The surface the binder covers is a patch of beta sheet with helices on either side. The strands present a cluster of charged side chains, many of them acidic, while the helices offer aromatic and aliphatic ones. It belongs to an AraC effector-binding domain-containing protein from Brevibacillus, and the binder is a helical miniprotein of 63 residues.

Target sequence: MEGMVVQVPQKHFIGMSFSGPFQTLVEGMTEHWGKFVARQQEIPLVIHPDVRYDISDENAKYRMYTEYVAVEVEGFERIPERMVAFTIPARTYARFTHVGPMSTVKDTYTQLFQWLAQQGLEMDETALRMERYDAQYIPSMHAPDRPENTYQIFIPLKEV

Starting binder: MTKNEKRAEVIKLLQDKYPDVFDKHPNQKLMMIAIDSLSEEELDEILTDESGEASEEVIKELE

Predicted starting complex, target first:
């Protein structure tokens, strides 16, 4: 697998957060995705209505995980009830594409870490990982075992 | 080894030692995020622990 170093401009997001210890997320994330998809039409100024992000914020010290399922917006005209608005600044990422059943994501991650090491690139652990999903794979709607499942992984890079 | 090399080696080690947990996990994406959040010290403990206790602790968290 080959990654790509990309410059991502500043992005504004409106979405829904879900936080807890690991098992809480394992048990609840599919429903969380479904709740967001069902309410997405309430969000104004969406840039790409078929594109959704899962943005990850881990607190390794306390083993607590937060996932934001969100859409990119042009600005913050209105924030629907019990949603959050946030901005991720422009920065450099390594982009990888997963293709296949979700049971093979471990292979994608093994290869992405090997590729990063080969390139001499390091993750910026103070920044957020982004995952980008389009209509081809929506976790609340599509079976995880489909061979055509695909999403993009954006690993934030340390400044050189 | 760089931290990314350690991450790749830990994934391989856990796959080899715990194939039923690792290969059959209901959410491999979240499992990878959890492994990615491990500190370099935690990765080193897993890679150097001849007793297997460090790797077993991580797997119990992921089960």
């Amino acid at each position: 697998m080959e990654g790509m170093v990309v410059q991502v401009p500043q992005k504004h997001f409106i979405g829904m957060s879900f936080s807890g210890p690991f098992q809480t997320l394992v048990e609840g994330m599919t429903e969380h995705w479904g709740k967001f998809v069902a309410r997405q039409q309430e969000i104004p100024l969406v840039i790409h209505p078929d594109v959704r992000y899962d943005i990850s914020d881990e607190n390794a010290k306390y083993r607590m995980y937060t996932e934001y399922v969100a859409v990119e917006v042009e600005g913050f005209e209105r924030i629907p009830e019990r949603m959050v608005a946030f901005t991720i600044p422009a920065r450099t990422y390594a982009r990888f594409t997963h293709v296949g059943p979700m049971s093979t994501v471990k292979d994608t991650y093994t290869q992405l870490f090997q590729w990063l090491a080969q390139q001499g690139l390091e993750m910026d652990e103070t920044a957020l990982r982004m995952e980008r999903y389009d209509a081809q794979y929506i976790p609340s709607m599509h079976a995880p075992d489909r061979p055509e499942n695909t999403y993009q992984i954006f690993i934030p890079l340390k400044e050189v | 080894m760089t931290k990314n090399e350690k991450r790749a080696e830990v994934i391989k080690l856990l796959q080899d030692k715990y194939p039923d947990v690792f290969d059959k996990h209901p959410n491999q994406k979240l499992m990878m995020i959890a492994i990615d959040s491990l500190s370099e010290e935690e990765l080193d403990e897993i890679l150097t622990d001849e007793s297997g206790e460090a790797s077993e602790e991580v797997i119990k968290e992921l089960e």

Every complex described here is a computed model, and every binding outcome is a prediction drawn from such models rather than a measurement.

At the start, the binder's first helix lies along the target helix that runs through K106, Y109, F113 and A117. Its third helix crosses the sheet and reaches target F22, and its fourth and fifth helices pair glutamates with target R63. Each round alters the best design so far, the incumbent, and substitution positions always refer to the binder.

Round 1 makes the substitution D to W at position 36, in the third helix, where the aspartate forms a salt bridge with target R129 and rests against F113 and M123. Predicted affinity falls sharply. The tryptophan keeps those neighbours and reaches target I155, but it cannot form the salt bridge. Probably the ring is too bulky and nonpolar for a spot beside the arginine, whatever extra surface it covers.

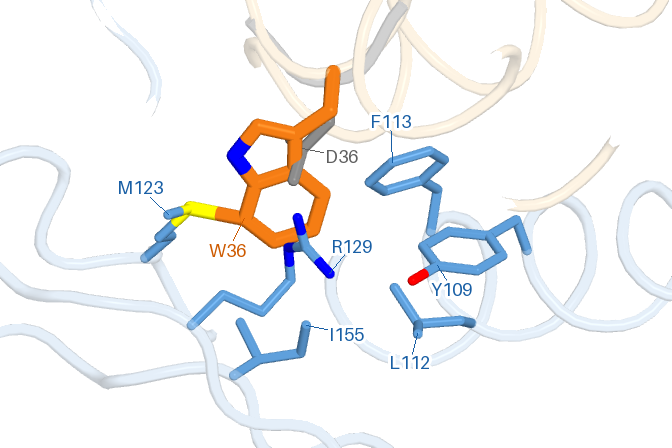
D to W at position 36, with the old side chain in gray, the new one in orange, and target residues including F113, M123, R129 and I155 in blue. Here and below, any dashes link polar atoms that lie close in one sampled model; the text goes by what most predictions agree on, which may be fewer bonds.

Round 2 tries E to Y at position 5, a first-helix residue that leans on target A117. The variant is expected to be a much weaker binder. The tyrosine only grazes target F113 and A117, so a well-solvated charge seems to have been exchanged for a ring with nowhere to settle. The contacts do not account for so large a loss.

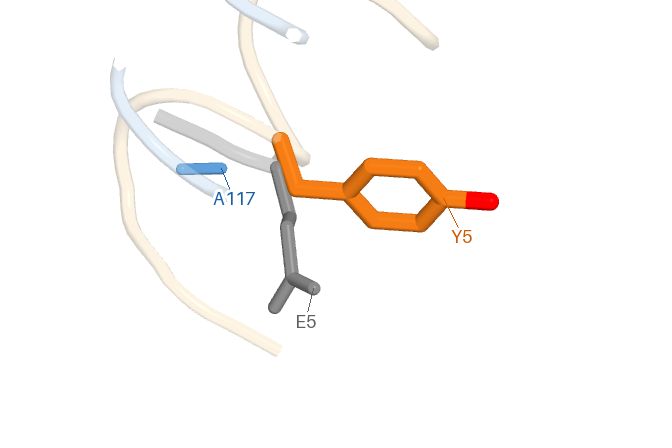
E to Y at position 5, beside target A117.

In round 3 the change is Q to R at position 28, at the beginning of the third helix. The glutamine hydrogen-bonds to the backbone of target S103 and K106 and also touches V105. The modelled interaction gets far weaker. The arginine lies against target M102 and S103 without those hydrogen bonds, and binder H25 loses touch with target F22. A long, positive side chain may be hard to accommodate so near target K106.

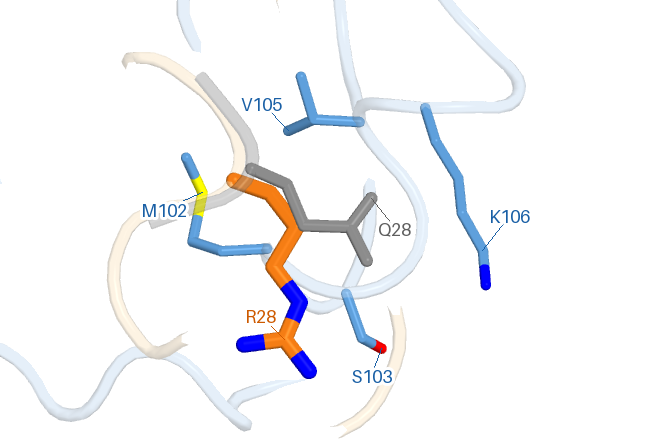
Q to R at position 28, with target M102, S103, V105 and K106.

Round 4 moves a turn along that helix, with M to E at position 32, where the methionine sits against target K106 and Y109. This is expected to reduce affinity greatly. The binder can no longer be placed reliably on the target, so there are no new contacts to read. The likely problem is burying a carboxylate where the tyrosine ring and the lysine's aliphatic stem suit a nonpolar partner.

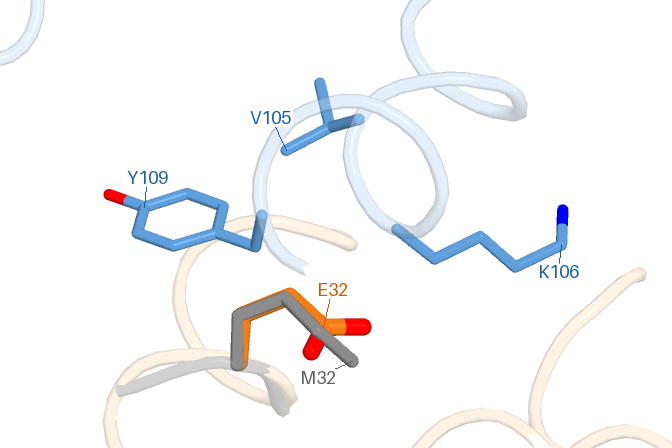
M to E at position 32, with target V105, K106 and Y109.

Round 5 tests K to N at position 3, whose lysine makes a salt bridge with target E125. Predicted affinity falls. The asparagine finds no lasting partner, and binder K12 comes away from target T110. The charge pair plausibly helps to tether this end of the first helix, which a short, neutral side chain cannot do.

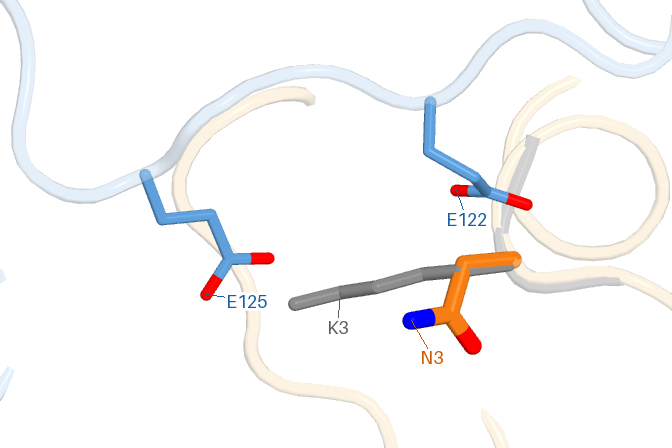
K to N at position 3, near target E122 and E125.

Next door, round 6 makes N to Y at position 4. The asparagine nestles among target F113, L116 and A117 and hydrogen-bonds to the backbone of L121. The result is expected to be a far weaker binder. The tyrosine extends to target E122 and M123 and bonds to the M123 backbone instead, while binder I11, K12 and D36 lose their respective contacts with target Y109, T110 and M123. The larger side chain appears to gain local contacts by unseating the binder elsewhere.

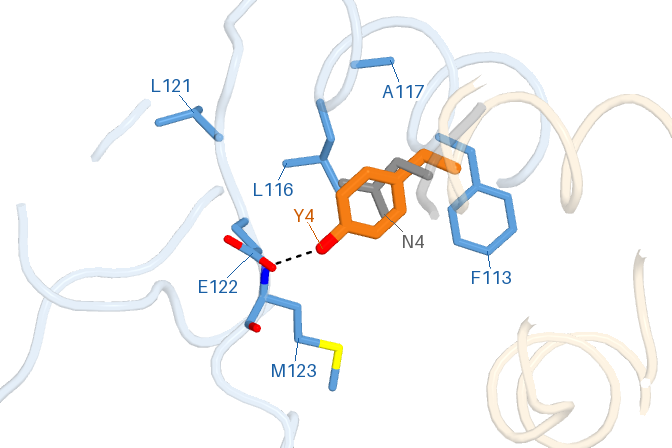
N to Y at position 4, among target F113, L116, A117, L121 and M123.

Round 7 combines I to H at position 11 with M to H at position 32. The isoleucine touches target Y109 and F113, and the methionine touches K106 and that same Y109. The modelled interaction gets much weaker, and the binder's position becomes uncertain. Making both residues more polar probably spoils the hydrophobic packing around the tyrosine, though this round cannot divide the blame.

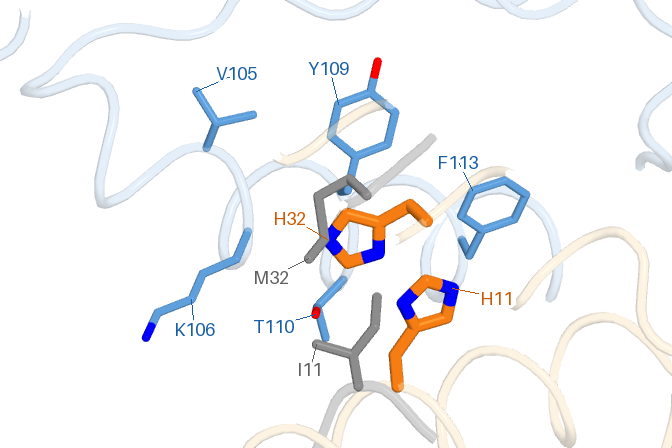
I to H at position 11 and M to H at position 32, with target K106, Y109 and F113.

Round 8 pairs M to H at position 32 with A to F at position 34. The methionine's partners are still target K106 and Y109, while the alanine fits against target F22 and Y65. Predicted affinity falls steeply, and no dependable arrangement of the complex emerges. A phenylalanine could crowd the aromatic rings next to it, but its effect cannot be separated from the histidine's.

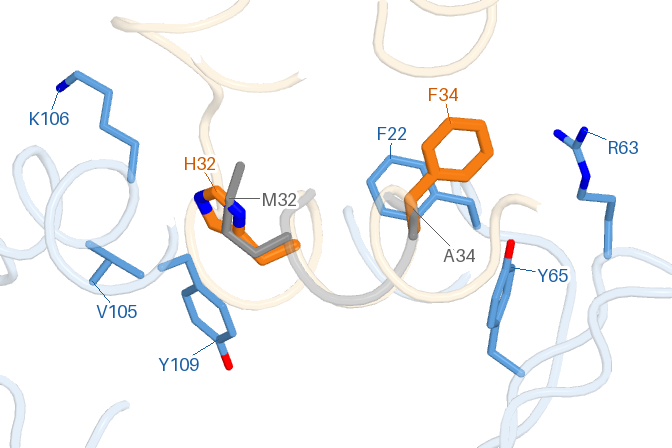
M to H at position 32 and A to F at position 34, with target F22, Y65, K106 and Y109.

Round 9 introduces I to K at position 33. The isoleucine hangs over the sheet, only brushing target S56, E58, E67, R129 and E131. Predicted affinity rises, and this design becomes the incumbent. The lysine forms salt bridges with target E67 and E131, hydrogen-bonds to S56 and lies along E58 and R129, with its backbone also bonding to R129. Binder K29 rearranges, giving up a salt bridge with target D54 for packing against M102 and V105 and a hydrogen bond to Y133. The gain most likely comes from giving an acidic patch a complementary charge on a side chain long enough to reach it.

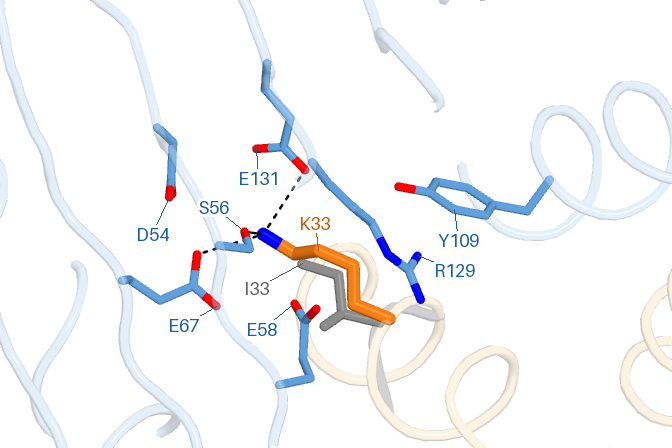
I to K at position 33, with target S56, E58, E67, R129 and E131.

With K33 carried forward, round 10 makes N to I at position 4 and Q to Y at position 28. Both original amides hydrogen-bond to the target's backbone, the first at L121 and the second at S103 and K106. Together the substitutions are expected to reduce affinity severely, leaving the binding mode unresolved. Poor fit of the branched isoleucine, the large tyrosine or both could be responsible.

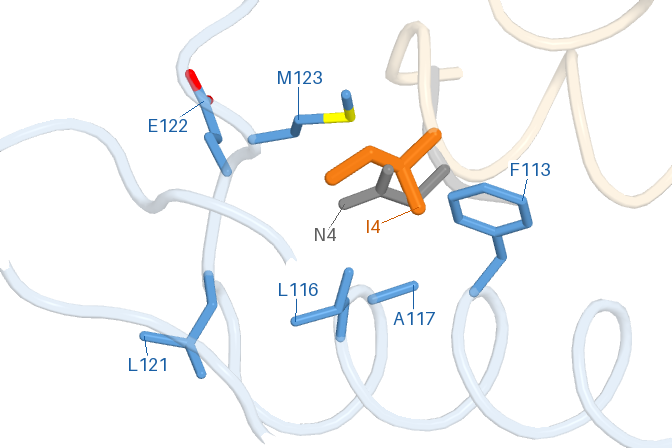
N to I at position 4, with target F113, L116, A117 and L121.

Round 11 tries S to D at position 37, where the incumbent's serine makes only glancing contact with target E58, A60, Y65 and R129. The modelled interaction gets weaker. That happens even though the aspartate settles against target A60 and binder K33 gains a salt bridge with target D54. Repulsion from target E58 is a reasonable guess, since the added contacts do not explain the decline.

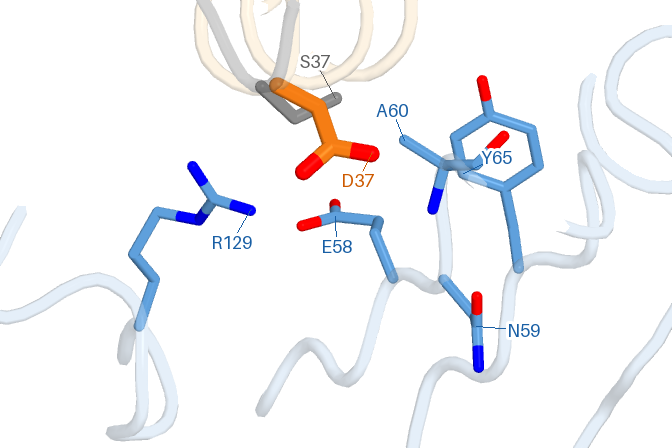
S to D at position 37, with target E58, A60, Y65 and R129.

Round 12 takes M to H at position 32 by itself, replacing the side chain that lies on target K106 and Y109. The variant is expected to be a much weaker binder, and it has no well-defined position on the target. This histidine could therefore have been enough to cause the losses in rounds 7 and 8, which leaves its companions there unjudged. With glutamate also faring badly, the site seems to need a flexible, nonpolar side chain.

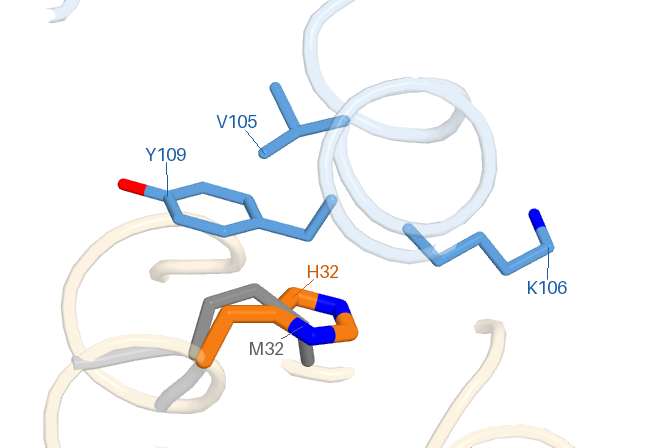
M to H at position 32, with target V105, K106 and Y109.

Round 13 brings together K to N at position 12 and Q to V at position 28. The lysine rests on target T110, and the glutamine bonds to the backbone of target S103 and K106. Predicted affinity is essentially unchanged, so the incumbent stays. The asparagine skims target T110 and Q114, the valine touches K106, and binder K33 loses its backbone bond to target R129. Unless the substitutions offset each other, the glutamine's hydrogen bonds matter less than they appear to.

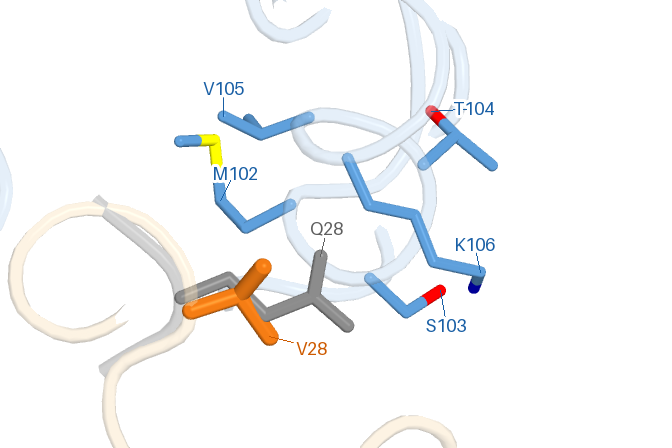
Q to V at position 28, beside the target stretch from M102 to K106.

Round 14 makes D to S at position 36, where the aspartate touches target F113 and pairs with R129. The substitution is expected to enhance affinity, and it joins K33 in the incumbent. The serine keeps the F113 contact and takes a hydrogen bond to R129 in place of the salt bridge, while binder K33 stops packing against that arginine. A small neutral hydroxyl may be cheaper to bury than a carboxylate near an acidic sheet. That also suggests that the tryptophan of round 1 suffered more from its bulk than from lacking a charge.

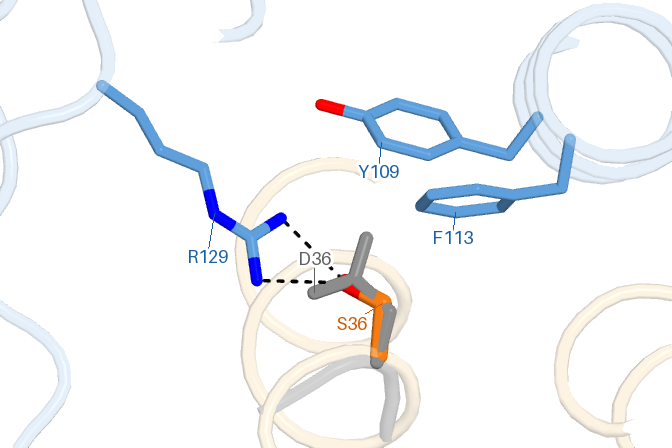
D to S at position 36, with target Y109, F113 and R129.

Round 15 tests T to S at position 2, just ahead of the first helix, where the threonine scarcely reaches target A117. The modelled interaction stays about the same, and the substitution is not kept. The serine is equally peripheral, so the missing methyl group presumably has little to do at the interface.

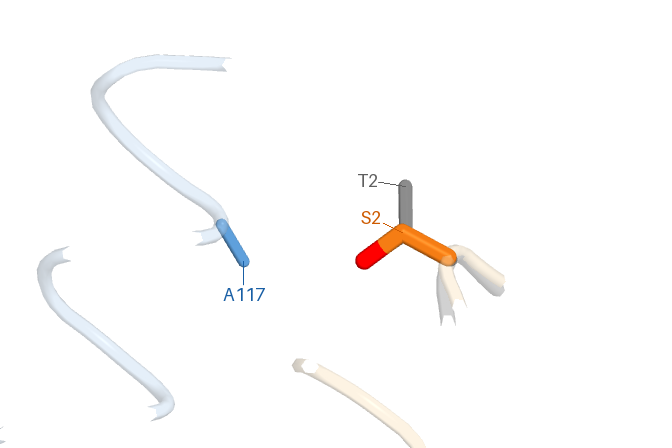
T to S at position 2, near target A117.

Round 16 combines R to M at position 7 with E to W at position 61, in the fifth helix. The arginine lies on target F113 and forms a salt bridge with E125, while the glutamate pairs with target R63. Predicted affinity falls. The methionine retains F113 and the tryptophan covers target R63 and Y65, but both salt bridges are gone. Contacts also shift along the first helix, where binder N4 loses target F113 and binder I11 trades target Y109 for F113. The new packing apparently fails to repay the lost charge pairs, although neither substitution is tested alone.

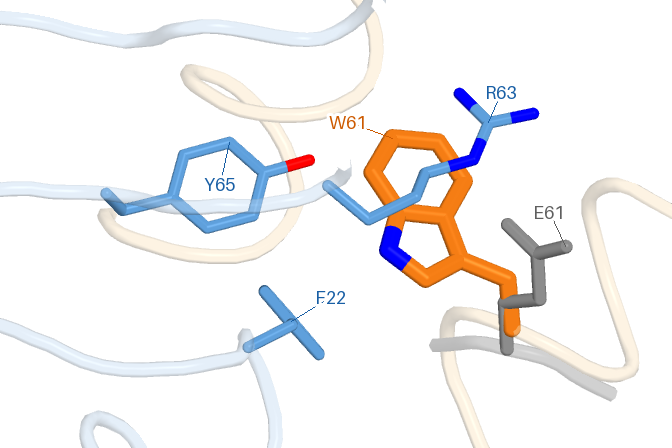
E to W at position 61, with target F22, R63 and Y65.

Round 17 makes K to E at position 60, a fifth-helix residue with no persistent partner on the target. Predicted affinity holds roughly level, and the incumbent is retained. The glutamate does not engage the target either, which is probably why reversing the charge matters so little.

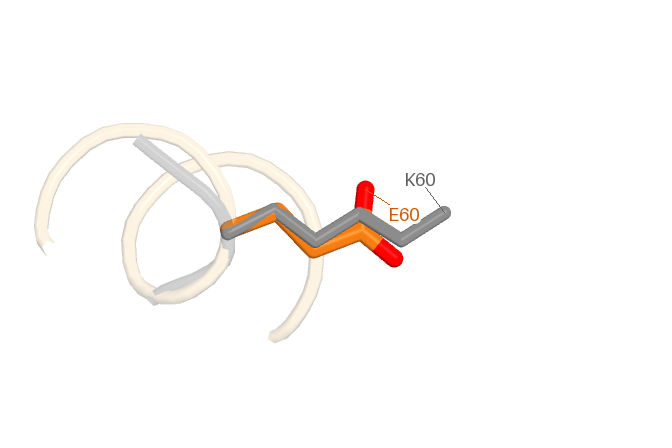
K to E at position 60, with no target residue near enough to be drawn.

Round 18 pairs Q to S at position 15 with Q to P at position 28. The first glutamine touches target K106, and the second bonds to the backbone of target S103 and K106 while resting on S103 and V105. The modelled interaction gets stronger, and both substitutions are kept. The serine still meets K106 and the proline sits against target M102. Binder I11 gains target K106 and F113, and binder N27 reaches target V26. Proline often suits the first turn of a helix, and smaller side chains may let the binder seat more closely, but the credit belongs to the pair.

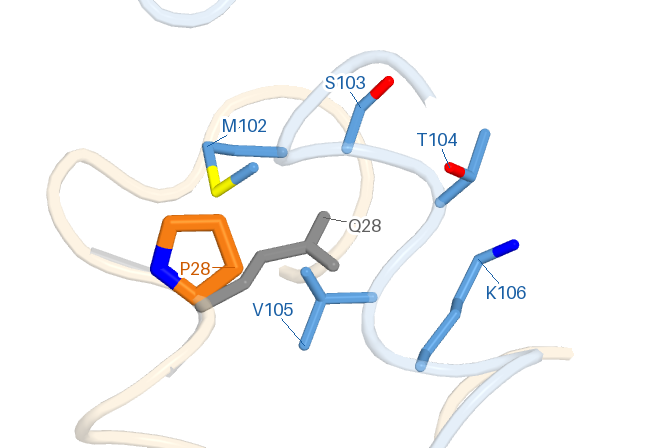
Q to P at position 28, with target M102, S103, V105 and K106.

That design is the best overall. It carries Q to S at position 15, Q to P at position 28, I to K at position 33 and D to S at position 36, and it is expected to be a much stronger binder than the starting design, with a confidently modelled interface.

Final binder: MTKNEKRAEVIKLLSDKYPDVFDKHPNPKLMMKAISSLSEEELDEILTDESGEASEEVIKELE

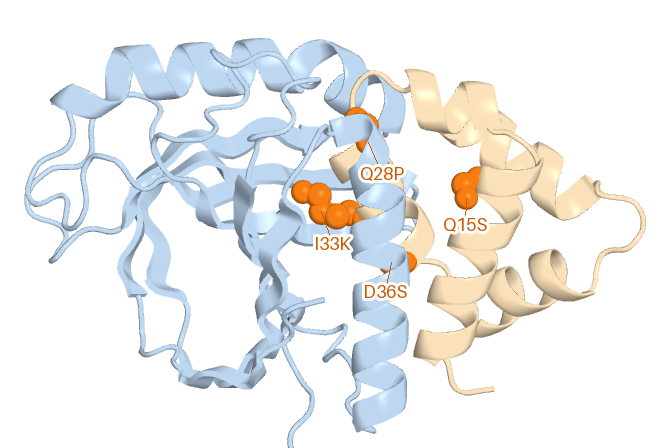
The whole final complex, with the target in pale blue, the binder in pale orange and the side chains that differ from the start as orange spheres.

The predictions favor a binder whose third helix matches the target's mixed chemistry site by site. They favor nonpolar methionine at position 32 against target V105, K106 and Y109, lysine at position 33 reaching target E67 and E131, and a small hydroxyl at position 36 beside target F113 and R129. Position 28 appears to suit a compact residue, with proline doing best when accompanied by serine at position 15. Binder L30 and A34 cover target F22, and binder I11 covers target Y109 and F113, although none of these is varied alone. Toward the edges, the models prefer asparagine at position 4, glutamate at position 5, and the salt bridges from binder K3 and R7 to target E125 and from binder E61 to target R63, the latter two tested only together.

The changes they disfavor are polar or charged residues at position 32, large aromatic rings at positions 4, 5 and 36, arginine at position 28 and aspartate at position 37. Positions 2 and 60 seem indifferent to the substitutions tried. On this surface, predicted affinity follows matched charge and a comfortable fit more closely than it follows added contact from a bigger side chain.